Q: Which surface of the target, a DUF2249 domain-containing protein, does this nanobody cover?

Target: MTIKANNNYPCDGKIPEGWDLPELKDRVEIKDNCVFADLTGLSAPTPMVGTLKILEQLSTEQHFEGLYPHSPIQLFPHLNENGWSWEVLEKTPKGVTLKIFKESKTA

Starting nanobody: DVQLQASGGGSVQAGGSLRLSCVASQNLGDDWVLGWYRQVPGSQRERVALIHEDYTGYAGSVEGRFTISRDNAKNSIYLQMNNLKPEDSAVYYCRAQEYRSYWGQGTQVTVSS

This is the structural model for those sequences.
């Protein structure tokens, strides 16, 4: 399934090299420092497991944007425990787009 | 633009309690990630609590002592701080995020031993 990259974000990237996530094949796009995945249409626990696998592989400059069919409530404790911040970028009848990132160390 | 006004800081002896309040200039719906952060001079801000939908999360150092809550009718976010310790002394900032991050101006908490 080809991911819609231009709904509301600058992610229009290329297929990741070396990311072996078979359950997410053809769902992940990378552009610049944005990693996007369309996680709609997948059964639990694949959206959460896939998200956590992607987060483990992000470089320090990258952030993740995930499109979920509904708010991924079960994901939030894992994000908090591992020092991730998140925010809702878009909410439509099709799903919720969540940005997941590490805070900048500017101070 | 969302403006956040933090208040409720002050000086208290160790073991005491304070309640911080943060009032937003507009409604903050369930989509907003709301939080409290703290910073001592020379250190980075650290997250102490957050609330998003039905989820609340805490830093390990404050868990069991601090409680974040919200009152949507008053556009307000709260942090109840109990059993305060000198290491809790910091400027506390509220934060609200949806597409962008908005910060309050901070309120000083000073806990004396």
């Amino acid at each position: 399934m080809t991911i819609k990259a231009n709904n509301n974000y600058p992610c229009d990237g290329k297929i990741p090299e070396g990311w072996d996530l078979p359950e997410l094949k053809d769902r992940v796009e990378i552009k610049d420092n944005c990693v996007f995945a369309d996680l709609t249409g997948l059964s639990a626990p694949t959206p959460m497991v896939g998200t956590l696998k992607i987060l483990e592989q992000l470089s320090t400059e990258q952030h993740f944007e995930g499109l979920y069919p509904h708010s991924p409530i079960q994901l939030f404790p894992h994000l908090n425990e591992n020092g991730w911040s998140w925010e809702v970028l878009e909410k439509t009848p099709k799903g919720v787009t969540l940005k997941i990132f590490k805070e900048s160390k500017t101070a | 633009d969302v403006q956040l006004q933090a208040s409720g800081g002050g000086s208290v002896q160790a073991g005491g309690s304070l309640r911080l309040s943060c009032v937003a200039s507009q409604n903050l719906g369930d989509d907003w990630v709301l939080g409290w952060y703290r910073q001592v001079p020379g250190s980075q801000r650290e997250r102490v609590a957050l609330i998003h939908e039905d989820y609340t999360g805490y830093a390990g150092s404050v868990e069991g002592r601090f409680t974040i809550s919200r009152d949507n009718a008053k556009n307000s976010i709260y942090l109840q701080m109990n059993n305060l310790k000198p290491e809790d002394s910091a400027v506390y900032y509220c934060r609200a995020q949806e597409y962008r991050s908005y910060w309050g101006q901070g309120t000083q908490v000073t806990v004396s031993s």

A: It covers a helix carrying the target's Ile73, Phe76, Pro77 and Asn80, and a strand running from Ser85 to Lys91. The binder's CDR2 lies against Phe76 and Trp86, while CDR1 and CDR3 meet the strand. Numbering is sequential along each chain, not by an antibody scheme. All structures and outcomes here are computed, not measured.

Q: The starting nanobody is the current lead. What does Val33Trp + Gly57His + Arg95Thr do to it?

A: Predicted binding is greatly reduced, and the variant cannot be placed reliably on the target. In the lead, Val33 rests against the target's Trp86 and Arg95 forms a salt bridge with its Glu103. Tryptophan may crowd the strand, and threonine cannot supply the charge.

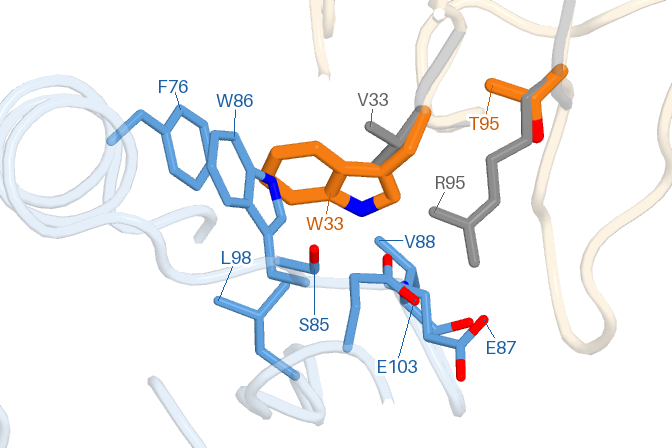
Val33Trp and Arg95Thr overlaid on the lead's pose near target Trp86 and Glu103, with old side chains gray, new ones orange and target residues blue. Here and below, any dashes link polar atoms that lie close in one sampled model; the text goes by what most predictions agree on, which may be fewer bonds.

Q: What about Asp31Leu + His52Asn + Gln97Met?

A: It is predicted to be very harmful, leaving no dependable pose. Leucine cannot reproduce Asp31's salt bridge to target Lys91. Asparagine may also be a poor replacement for His52, whose ring touches target Phe76 and hydrogen-bonds to Trp86.

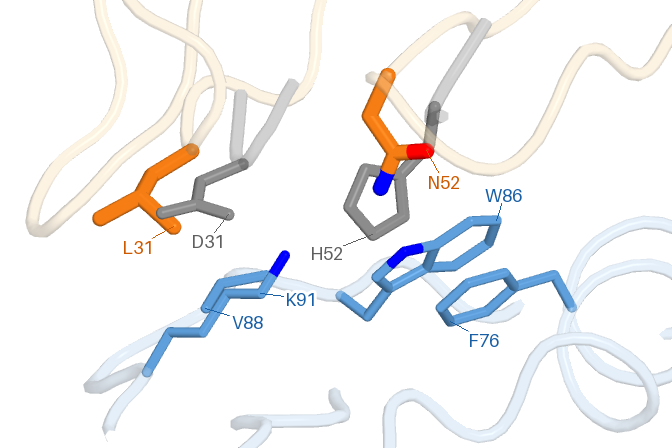
Asp31Leu and His52Asn with target Phe76, Trp86 and Lys91.

Q: How does Tyr55Asp + Gly57Ile + Arg100Gln fare?

A: Predicted binding is sharply reduced, and the new contacts are uncertain. The binder's Gly57 and Arg100 only graze the surface, whereas Tyr55 covers target Phe76, Pro77, Asn80 and Trp86. Putting a short acid on that largely nonpolar patch is a plausible cause.

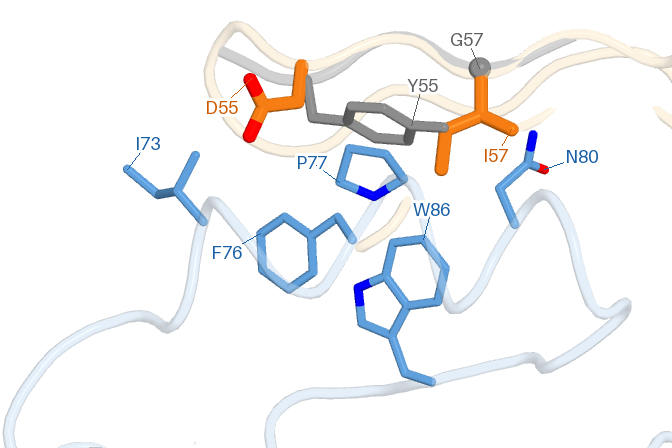
Tyr55Asp and Gly57Ile overlaid on the lead's pose beside target Phe76, Pro77, Asn80 and Trp86.

Q: And Gly57His + Gln97Trp + Glu98Asn?

A: This variant is predicted to be very harmful and has no settled position. All three original residues touch the target only lightly, so lost contacts explain little. Histidine or tryptophan may lack room.

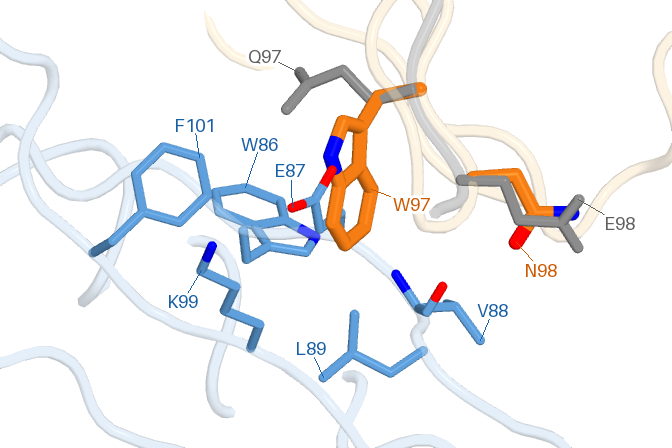
Gln97Trp and Glu98Asn overlaid on the lead's pose near target Trp86, Glu87 and Val88.

Q: What happens with Leu50Glu + Tyr55Asn + Arg95Lys?

A: Predicted binding is greatly reduced, with no trustworthy geometry. The lead's Leu50 and Tyr55 both lie against target Trp86, and polar replacements probably cover its ring poorly. Lysine retains Arg95's charge, though not its shape.

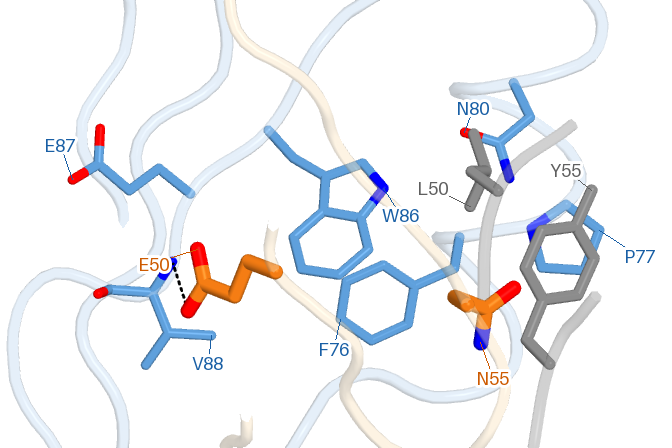
Tyr55Asn and Leu50Glu with target Phe76, Asn80 and Trp86.

Q: What does Val33Met + Tyr55Trp + Glu98Asn do?

A: It is predicted to be strongly harmful, and the pose is unresolved. Binder position 55 stays aromatic, but tryptophan may not fit where tyrosine nestles against the helix and hydrogen-bonds to target Asn80. The other substitutions could also be responsible.

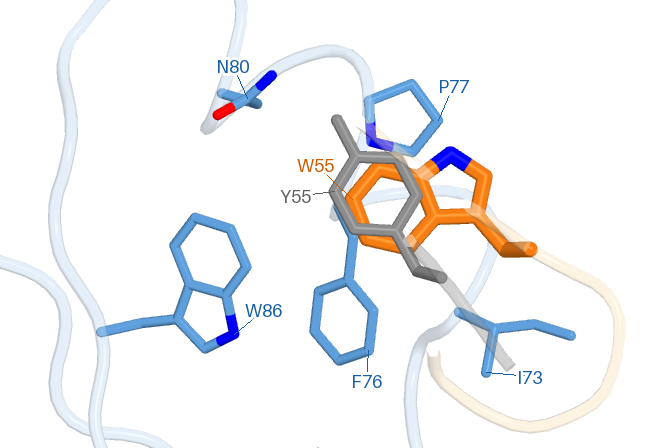
Tyr55Trp with target Phe76, Pro77, Asn80 and Trp86.

Q: What about Glu53Leu?

A: Predicted binding is improved, making this the current lead. Glu53 hydrogen-bonds to target Ser71, whereas leucine settles against the nearby Ile73. A medium-sized aliphatic side chain seems to suit this nonpolar spot better than a charge does. Elsewhere, binder Gln97 gains a hydrogen bond to target Glu87.

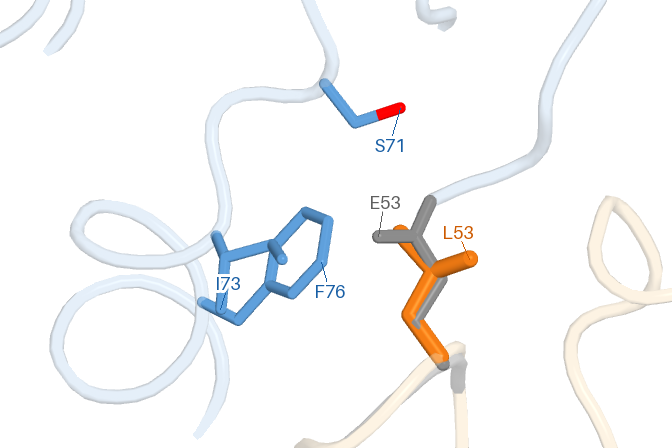
Glu53Leu with target Ser71, Ile73 and Phe76.

Q: How does Asp54Gly + Glu98Asp + Tyr99Val compare with that lead?

A: The set is predicted to be helpful, and all three carry forward. Where Glu98 only brushes target Val88, Asp98 forms a salt bridge with target Lys91. Val99 keeps tyrosine's contact with target Leu89 and its main-chain hydrogen bond with Val88, so neither needs the ring. Binder position 54 has no consistent contact before or after.

Binder Arg95 also gains a salt bridge to target Glu87, while Val33 loosens from target Trp86, and Arg47 and Tyr55 lose hydrogen bonds to target Trp84 and Asn80, respectively. The new charge pairs may outweigh those losses, but no single substitution can be credited.

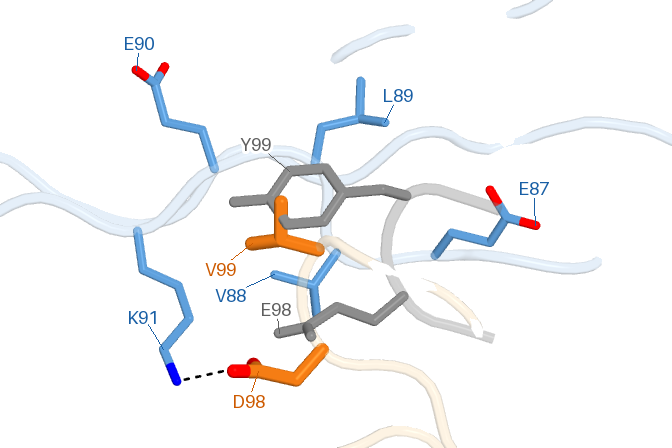
Tyr99Val and Glu98Asp with target Val88, Leu89 and Lys91.

Q: And Val33Glu + His52Asp + Asp98Gln?

A: Predicted binding is greatly reduced, without a reliable pose. Glutamine removes the charge that pairs with target Lys91. The new acids would sit near target Phe76, Trp86 and Val88, where burying charge is probably costly.

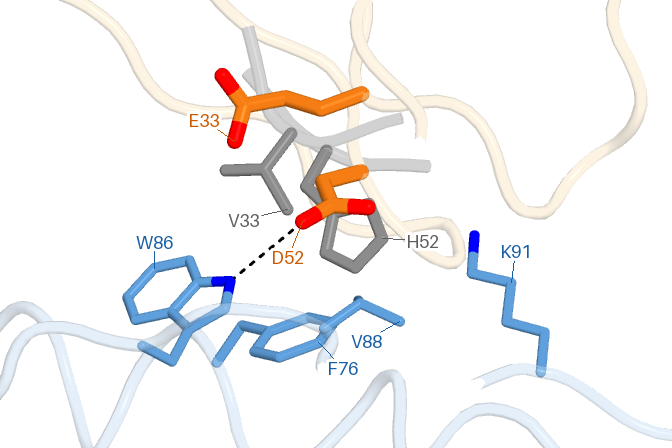
His52Asp and Val33Glu with target Phe76, Trp86 and Val88.

Q: What does Gln97Tyr do?

A: On its own, it is predicted to be very harmful. The lead's Gln97 fits against target Glu87 and Val88 and hydrogen-bonds to the latter's backbone. The variant's placement is uncertain, but a bulky, rigid ring probably cannot mimic that flexible amide.

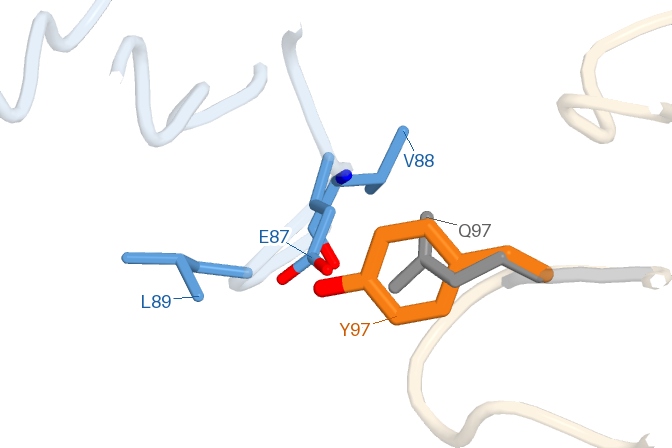
Gln97Tyr overlaid on the lead's pose beside target Glu87, Val88 and Leu89.

Q: How about Tyr55Gln + Gly57Leu + Val99Ile?

A: Predicted binding is sharply reduced, and no clear arrangement emerges. Glutamine lacks the flat face that Tyr55 presents to target Phe76, Pro77 and Trp86, while leucine may crowd the space beside target Asn80.

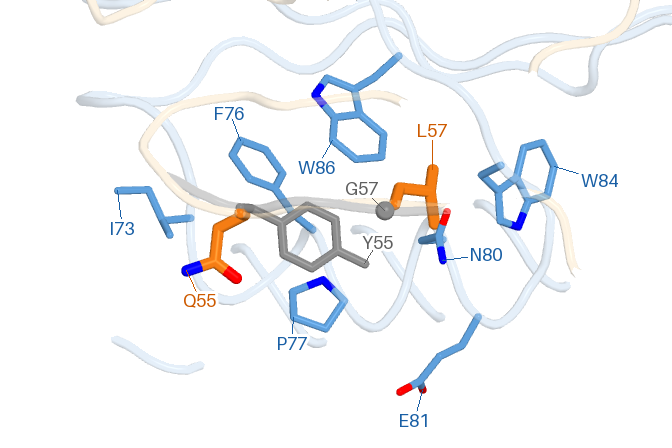
Tyr55Gln and Gly57Leu overlaid on the lead's pose near target Phe76, Asn80 and Trp86.

Q: What comes of His52Ser + Tyr55Phe + Val99Tyr?

A: The combination is predicted to be very harmful, with its contacts unresolved. Earlier leads accommodate Tyr99, and Phe55 keeps a ring. Suspicion therefore falls on Ser52, probably too short to reach target Phe76 and Trp86 as histidine does, though its effect is not isolated.

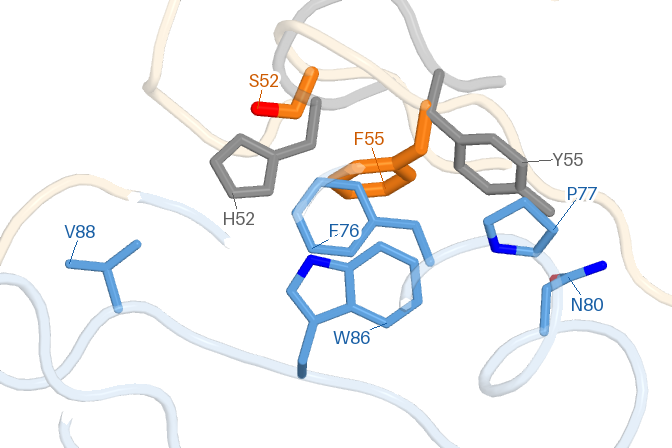
Tyr55Phe and His52Ser overlaid on the lead's pose near target Phe76, Asn80 and Trp86.

Q: And Val33Met + Leu53Phe + Gln97Met?

A: Predicted binding is greatly reduced, and the binder shifts. Met33 meets target Val88, while Phe53 touches target Ser71 and Ile73 instead of leucine's Ile73 and Phe76. Met97 gives up the hydrogen bond to the target backbone, and binder Arg47 trades its bonds to target Asn80 and Ser85 for a salt bridge with Glu103. The new contacts apparently do not compensate.

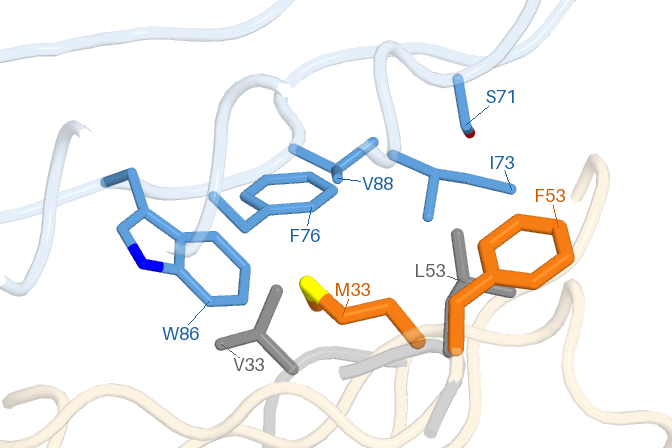
Leu53Phe and Val33Met with target Ser71, Ile73, Phe76 and Val88.

Q: What about Asp31Glu + Leu53Ser + Tyr55Phe?

A: It is predicted to be strongly harmful. Glu31 keeps the charge but loses the salt bridge to target Lys91, suggesting that length matters. Ser53 still touches target Ile73 but no longer Phe76, and binder Arg47 loses its bond to target Asn80. Phe55 preserves tyrosine's packing.

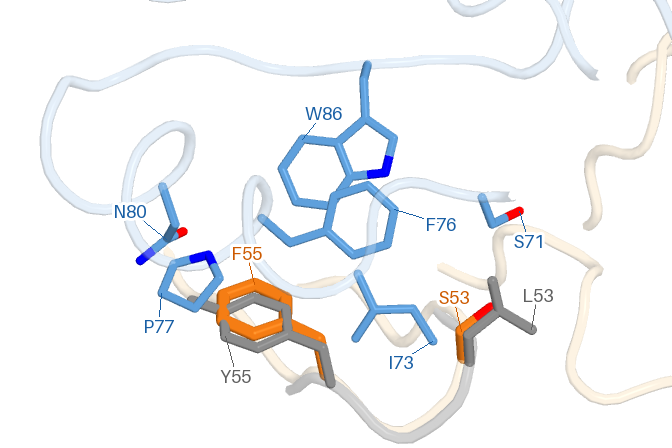
Tyr55Phe and Leu53Ser with target Ile73, Phe76, Asn80 and Trp86.

Q: How does Val33Ile + Tyr58Asn + Ser101Thr fare?

A: Predicted binding is improved, and this variant becomes the current lead. Val33 only skims the strand, whereas Ile33 lies snugly against target Trp86, Glu87 and Val88, perhaps filling a small gap. Asn58 retains the main-chain hydrogen bond to target Asn80, Tyr55 regains its own bond there, and Thr101 just reaches target Glu87. The gain belongs to the three substitutions together.

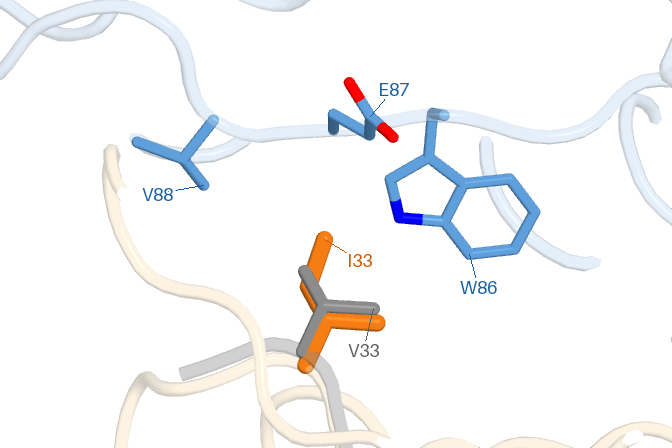
Val33Ile with target Trp86, Glu87 and Val88.

Q: What does Gly57Thr + Asn58Tyr + Val99Phe do?

A: Predicted binding is reduced, and the pose moves. Thr57 gains a hydrogen bond to target Trp86's backbone, but Tyr58 loses the one to target Asn80. Phe99 lies against target Lys91, Thr92 and Pro93, abandoning valine's backbone pairing with Val88, and binder Ile33 slips off target Trp86 and Glu87. The altered alignment along the strand may be the cost.

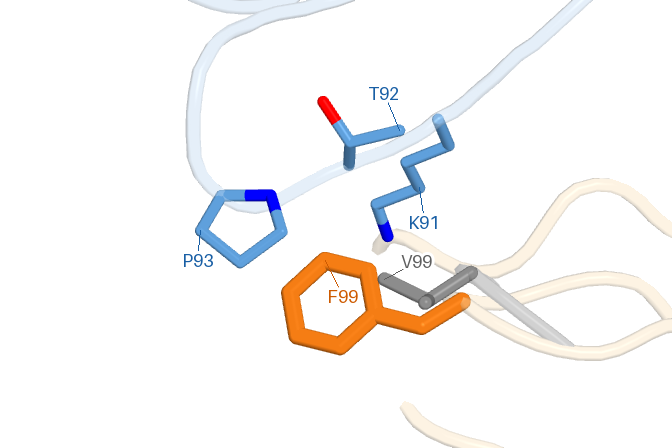
Val99Phe with target Lys91, Thr92 and Pro93, the old binder overlaid on the new pose.

Q: Which design is best overall?

A: The one carrying Val33Ile + Glu53Leu + Asp54Gly + Tyr58Asn + Glu98Asp + Tyr99Val + Ser101Thr. Its predicted binding is greatly improved over the start, and its interface is modelled with confidence.

Final nanobody: DVQLQASGGGSVQAGGSLRLSCVASQNLGDDWILGWYRQVPGSQRERVALIHLGYTGNAGSVEGRFTISRDNAKNSIYLQMNNLKPEDSAVYYCRAQDVRTYWGQGTQVTVSS

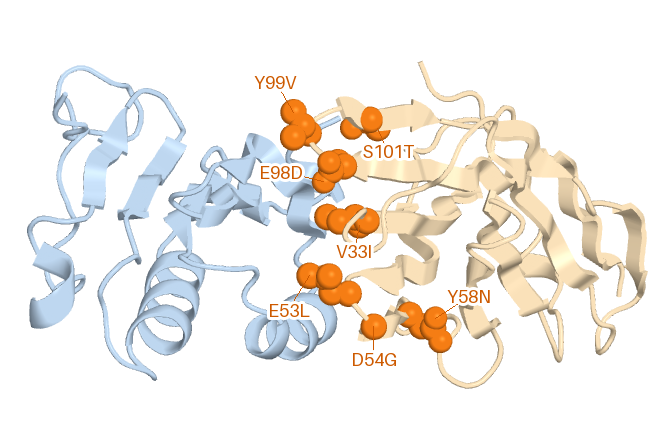
The final complex, with the target pale blue, the binder pale orange and side chains that differ from the start as orange spheres.

Q: What does this target want from a binder?

A: The predictions favor closely fitted cover for the target's Ile73, Phe76, Pro77 and Trp86. The binder supplies it with medium aliphatic side chains at 33, 50 and 53, and with the hydrogen-bonding rings of His52 and Tyr55.

Around that patch, they favor polar partners: the binder's short acids Asp31 and Asp98 for target Lys91, Arg95 for target Glu87, Arg47 for target Asn80, Trp84 and Ser85, and Tyr37 for target Glu103. The binder's Gln97 amide and Val99 main chain both hold the backbone of target Val88.

They disfavor tyrosine at binder position 97. Less certainly, because those substitutions come in combinations, they argue against acids facing the nonpolar patch, losing the rings at 52 and 55, much larger residues at 33, and replacing Gly57.